User: How can a small protein grip a site that mixes exposed charges, a strand backbone and hydrophobic side chains? The target is the thiol-disulfide oxidoreductase DCC from Verrucomicrobiota, and the binder is a 77-residue minibinder.

Target: MRQDNRGVIYFDGVCGLCNRFVRFVLRRDRRHVFRYAPLQGASFHNLVEESGIPPRSDSLVVVWYTGEGREQIFVRGQAVLVILRQLPSYRWLAALLGILPLPWLDRLYDRVAAGRYRFFGKSEICRKPTEEEERYFLD

Starting binder: QRAVEVKASDFSPRSILRALRRYLLDDMKLPGPRNVELRYLSEDRILLRFIDRDGNRNRMRFRMERRGDILRLYPLQ

Advisor: Polar groups need partners to replace the water they lose. Every structure and binding effect here is inferred by computation, not observed. The binder's fourth strand pairs with the target backbone at Glu71 and Ile73, while binder Arg59 and Arg61 form salt bridges with target Glu50 and Glu71. Each trial is compared with the parent, the best design so far.

User: Should L30M, R49V, N56Q and R59G go into affinity maturation?

Advisor: No, they are predicted to undermine binding badly. Binder Gly59 keeps the backbone pairing but loses the salt bridges. Val49 and Gln56 give up hydrogen bonds to target Ser51 and Gln78 respectively, so several losses probably add up.

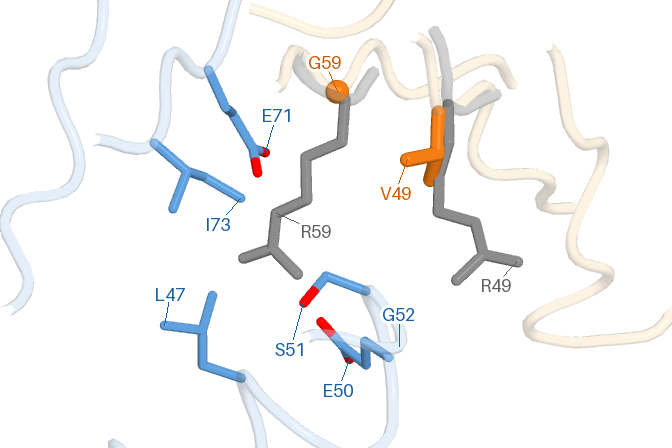
R59G and R49V near target Glu50, Ser51 and Glu71, with old side chains gray, new ones orange and target residues blue. In every panel, a dashed line is a polar contact in that particular model; the description keeps to bonds found in a majority of the models.

User: Quick check on L30E, N58H and Q77Y: gain, loss or wash?

Advisor: A large predicted loss, with no reliable pose. In the parent, binder Leu30 rests against target Arg70 and Asn58 hydrogen-bonds to it. Disturbing both may matter, but the new contacts are unknown.

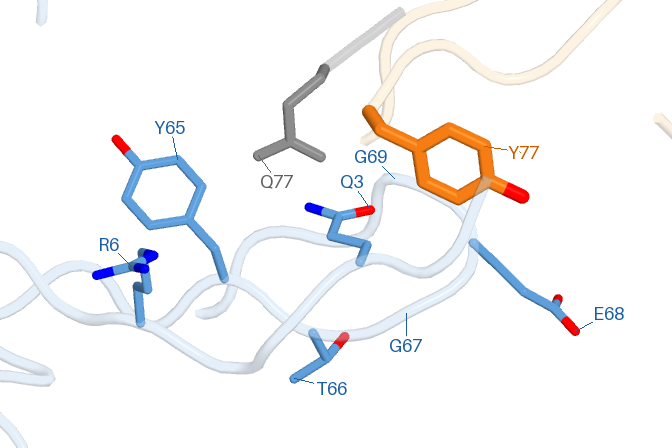
Q77Y near target Glu68 and Gly69.

User: Do D52W, N58T and M60Q compromise binding?

Advisor: Yes, severely in the prediction, and the pose becomes uncertain. All three replaced residues meet target Arg70: Asp52 by charge, Asn58 by hydrogen bond and Met60 by packing. Tryptophan cannot reproduce that salt bridge.

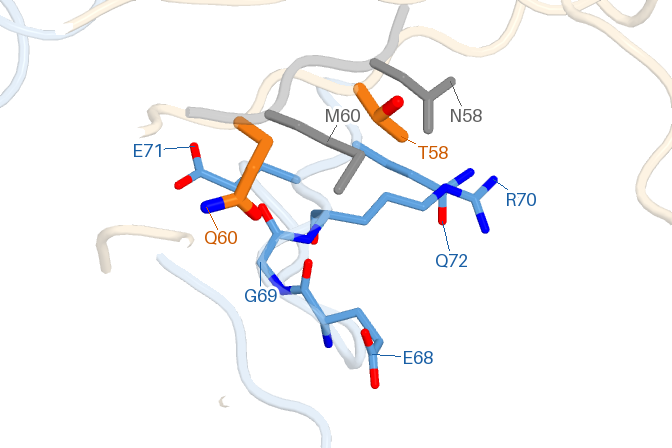
M60Q and N58T, laid onto the parent's pose, near target Gly69 and Arg70.

User: Could M28F, N56R and N58S weaken the interaction?

Advisor: Yes, it is expected to be far weaker, with no dependable pose. The parent's Met28 lies against target Glu68 and Arg70, and its Asn56 against Phe74. Serine may be too short to keep binder Asn58's bond to Arg70.

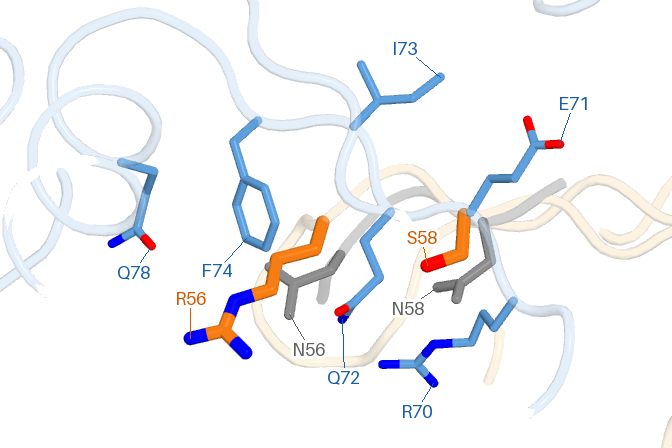
N56R and N58S near target Arg70, Phe74 and Gln78.

User: Are L30V, L47R and R59I favourable?

Advisor: Yes, predicted binding improves, and this becomes the parent. Binder Ile59 trades salt bridges for packing against target Glu50, Ser51 and Ile73, while Arg47 forms a salt bridge to Glu50 that leucine could not. Val30 only grazes target Arg70. Moving the charge plausibly frees position 59 for a hydrophobic side chain, though no replacement is tested alone.

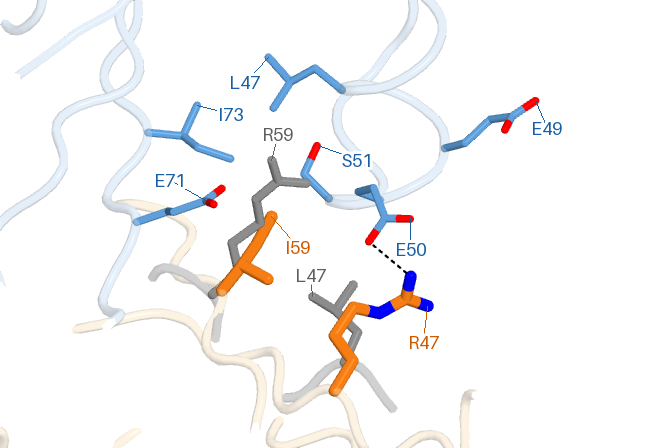
R59I and L47R near target Glu50, Ser51 and Ile73.

User: Do R47E, F50L, R57G and N58Q merit carrying forward?

Advisor: No, modelled binding falls sharply and the pose shifts. Binder Glu47 loses target Glu50, plausibly through like-charge repulsion. Gly57 gives up packing on target Ile53 and Ile73, and Gln58 loses the hydrogen bond to Arg70.

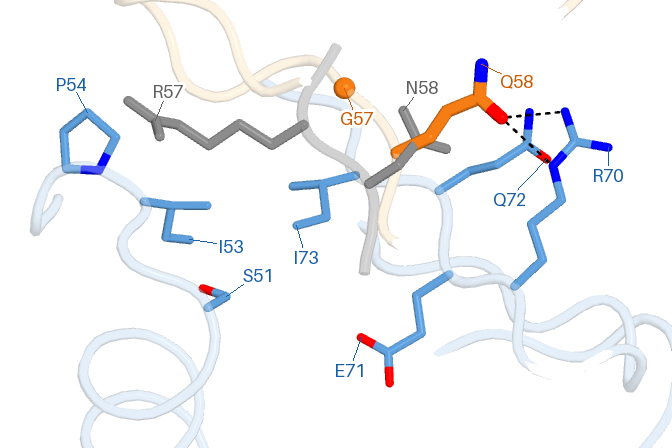
R57G and N58Q near target Ile53, Arg70 and Ile73.

User: Gain, loss or wash for S12T, M28L, R57P and P75A?

Advisor: A predicted gain, making this the new parent. Binder Pro57 keeps arginine's packing on target Ile53 and Ile73 and the backbone bond, and its ring may stiffen the strand. Leu28 retains target Glu68 but leaves Arg70, while Thr12 and Ala75 make little or no contact. Binder Arg47 and Asp52 lose their salt bridges, but Arg47 and Arg49 gain hydrogen bonds to the target backbone at Glu50 and Ser51 respectively.

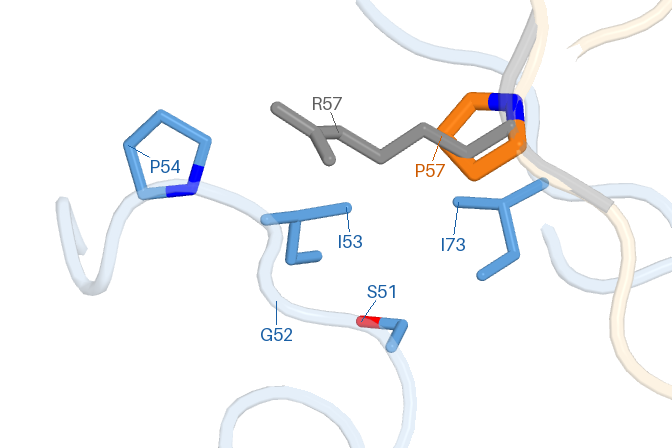
R57P near target Ile53 and Ile73.

User: Is binding compromised by Y23M, F50H, D52E and A75I?

Advisor: Yes, heavily, as computed. Binder Glu52 swaps a hydrogen bond to target Gln72 for a salt bridge to Arg70, but packing around target Glu50 and Ser51 thins. Met23 and His50 lose faint contacts. An added charge pair evidently guarantees nothing.

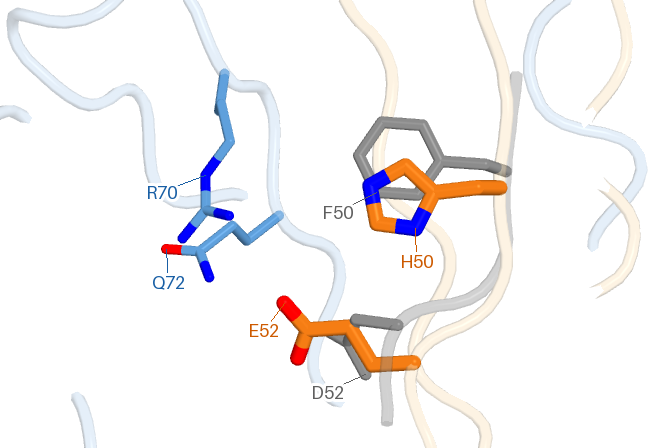
D52E and F50H near target Arg70 and Gln72.

User: Might S15V, L25I and Q77N weaken it?

Advisor: Unlikely; predicted binding stays similar, and the parent stands. Binder positions 15 and 25 make no lasting target contact before or after, and Asn77, like glutamine, only brushes the target.

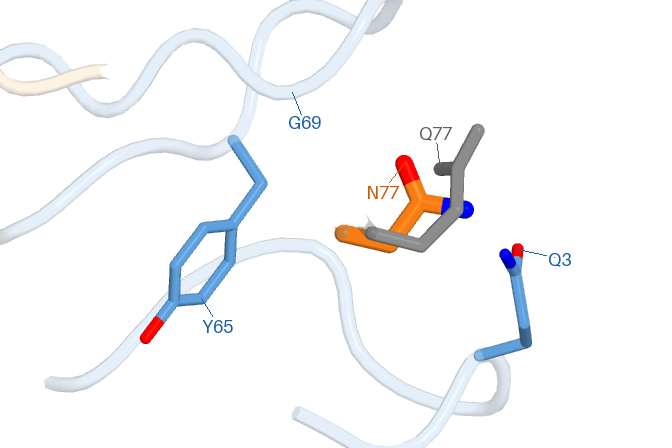
Q77N near target Gln3 and Gly69.

User: Would R47H, N58D, I59R and M60L be favourable?

Advisor: No, the prediction is strongly unfavourable, without a trustworthy pose. The parent uses these positions to hold target Glu50, Arg70 and Ile73. Arg59 was compatible with the starting pose, so it may not be the main cause.

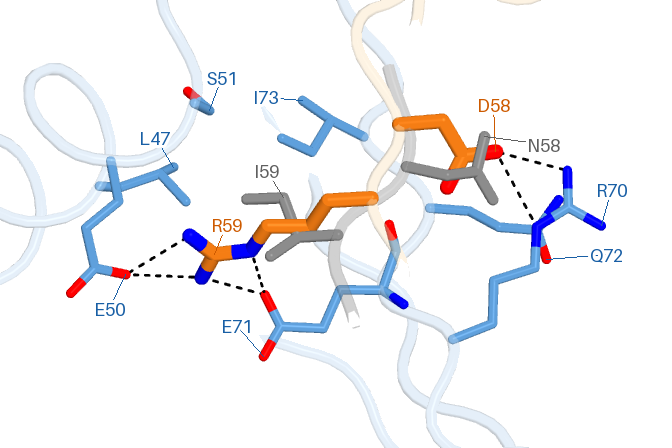
I59R and N58D near target Glu50, Arg70 and Ile73.

User: Should affinity maturation include Y23K, R49I and R61A?

Advisor: No, expected binding drops steeply. Binder Ala61 forfeits the salt bridges to target Glu50 and Glu71, and Ile49 cannot donate arginine's hydrogen bond to Ser51. Binder Arg47 regains its salt bridge, apparently without compensating.

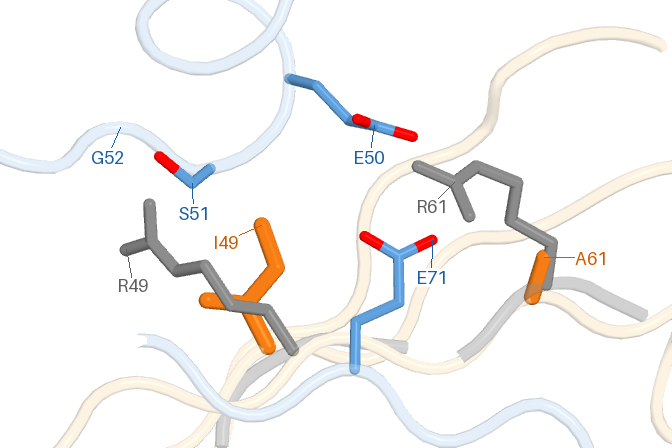
R49I and R61A near target Glu50, Ser51 and Glu71.

User: And N58Y, I59S and M60Q: gain, loss or wash?

Advisor: A large computed loss, with no convincing pose. Binder Ser59 and Gln60 put polar groups where isoleucine packed against target Ile73 and methionine against Gly69 and Arg70. Tyr58 may also be too bulky for asparagine's place.

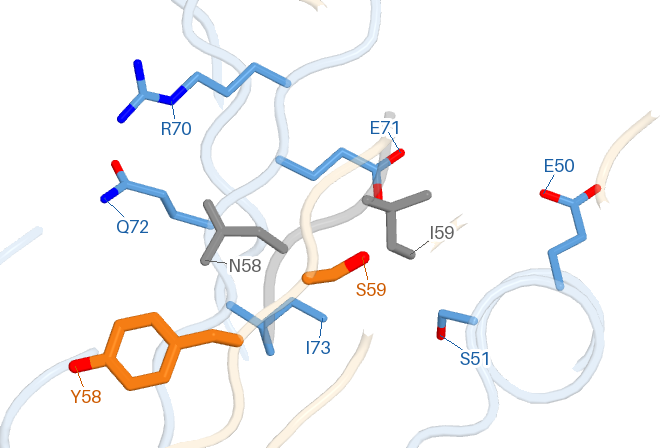
I59S and N58Y near target Arg70, Gln72 and Ile73.

User: Do L28R, V30D and R61K compromise the parent's binding?

Advisor: Yes, greatly, in the model. Binder Lys61 reaches target Glu50 but not Glu71, suggesting that arginine's broader charged group matters for spanning them. Arg28 and Asp30 lose touch with the target, and binder Arg47, Arg49 and Asp52 lose hydrogen bonds.

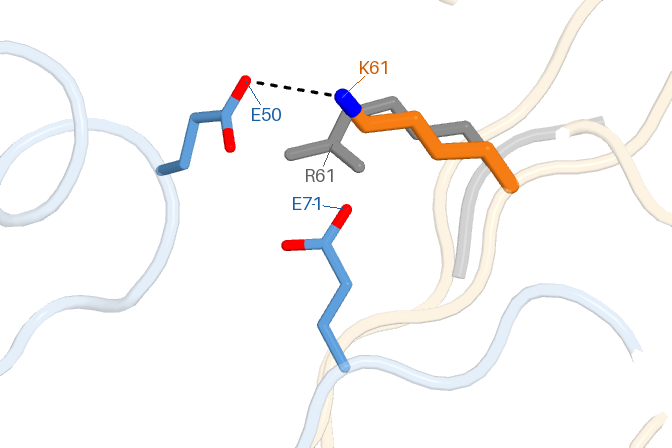
R61K near target Glu50 and Glu71.

User: Could R49Y, P57M, A75V and L76Y loosen the interaction?

Advisor: Yes, it is predicted to weaken. Binder Tyr49 loses the hydrogen bond to target Ser51, and Met57 keeps Ile73 but loses Ile53. Val75 gains packing on target Gly69, seemingly too little to offset this.

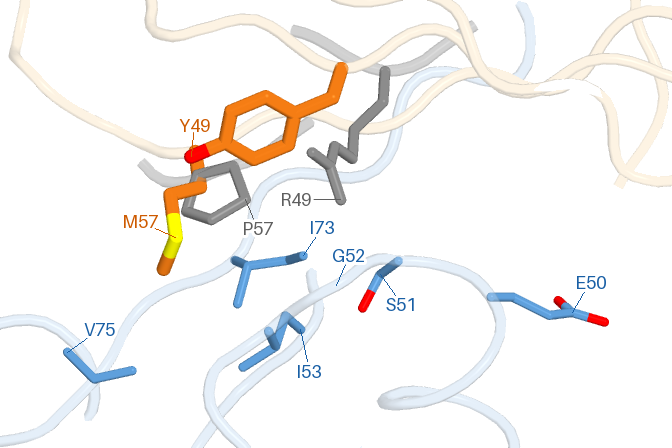
P57M and R49Y near target Ser51, Ile53 and Ile73.

User: Are R47N, I59Y and L76H favourable for binding?

Advisor: No, they are predicted to be very unfavourable. Binder Tyr59 packs widely and hydrogen-bonds to target Glu71, yet neither it nor Asn47 packs on Glu50. Binder Arg49 also loses target Ser51, so the larger ring may displace its neighbours.

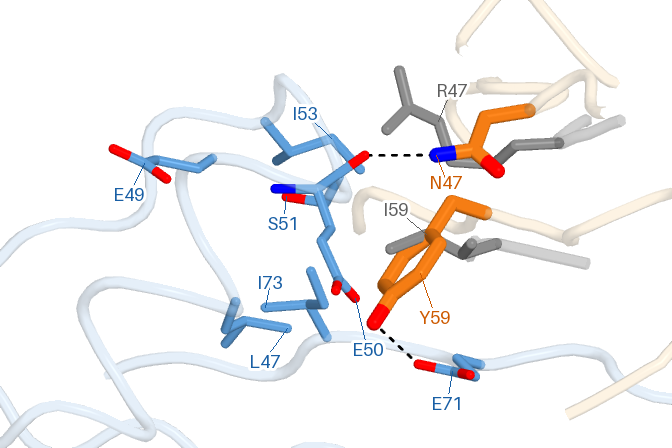
I59Y and R47N near target Glu50, Ser51 and Glu71.

User: Should R45K, R47Y and N56V be carried forward?

Advisor: No, modelled binding declines. Binder Tyr47 hydrogen-bonds to target Glu50 but lacks arginine's charge, Val56 still meets Phe74, and Lys45 has no steady contact. Binder Arg49, Pro57 and Ile59 each lose some packing, for reasons the contacts leave unclear.

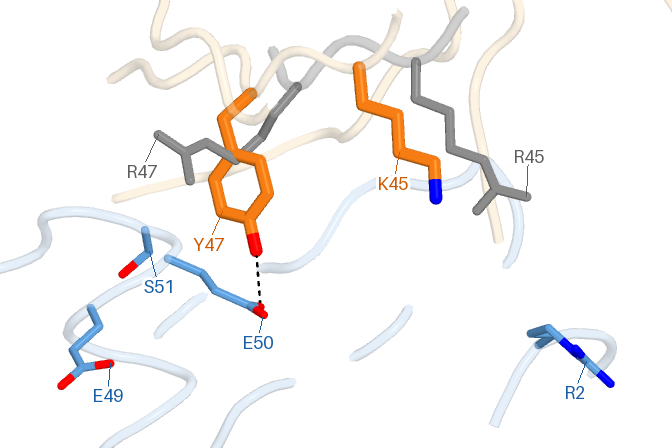
R47Y and R45K near target Glu49, Glu50 and Ser51.

User: Which design is best overall, and what does this target want?

Advisor: The best carries L30V, L47R and R59I together with S12T, M28L, R57P and P75A. Its predicted binding is far better than the start's, with a confidently modelled interface.

Final binder: QRAVEVKASDFTPRSILRALRRYLLDDLKVPGPRNVELRYLSEDRIRLRFIDRDGNPNIMRFRMERRGDILRLYALQ

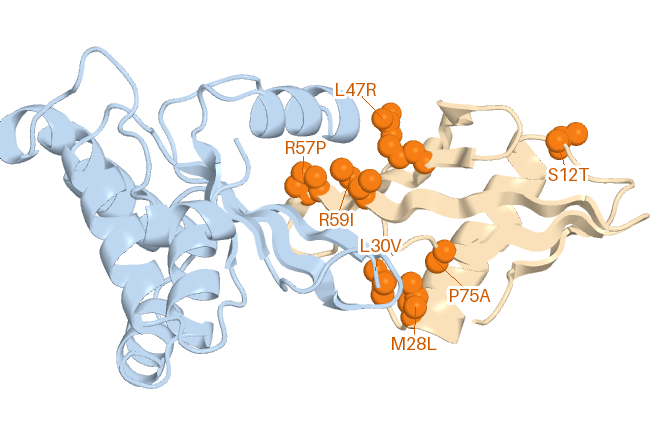
The final complex, with the target pale blue, the binder pale orange and side chains that differ from the start as orange spheres.

The predictions favour a binder strand paired with the target backbone at Glu71 and Ile73. On one face, they favour compact hydrophobic side chains, Pro57 and Ile59, against target Ile73. Beside these, binder Arg47 and Arg49 hydrogen-bond to the backbone at target Glu50 and Ser51, and Arg61 spans Glu50 and Glu71. On the other face, they favour binder Asn58 and Met60 against target Arg70, with Asp52 reaching Gln72.

They disfavour removing those arginines or putting tiny or aromatic residues at binder position 59. Every variant replacing binder Asn58 fares far worse, and most lose a reliable pose. Because replacements always come in groups, these preferences are inferences from recurring patterns.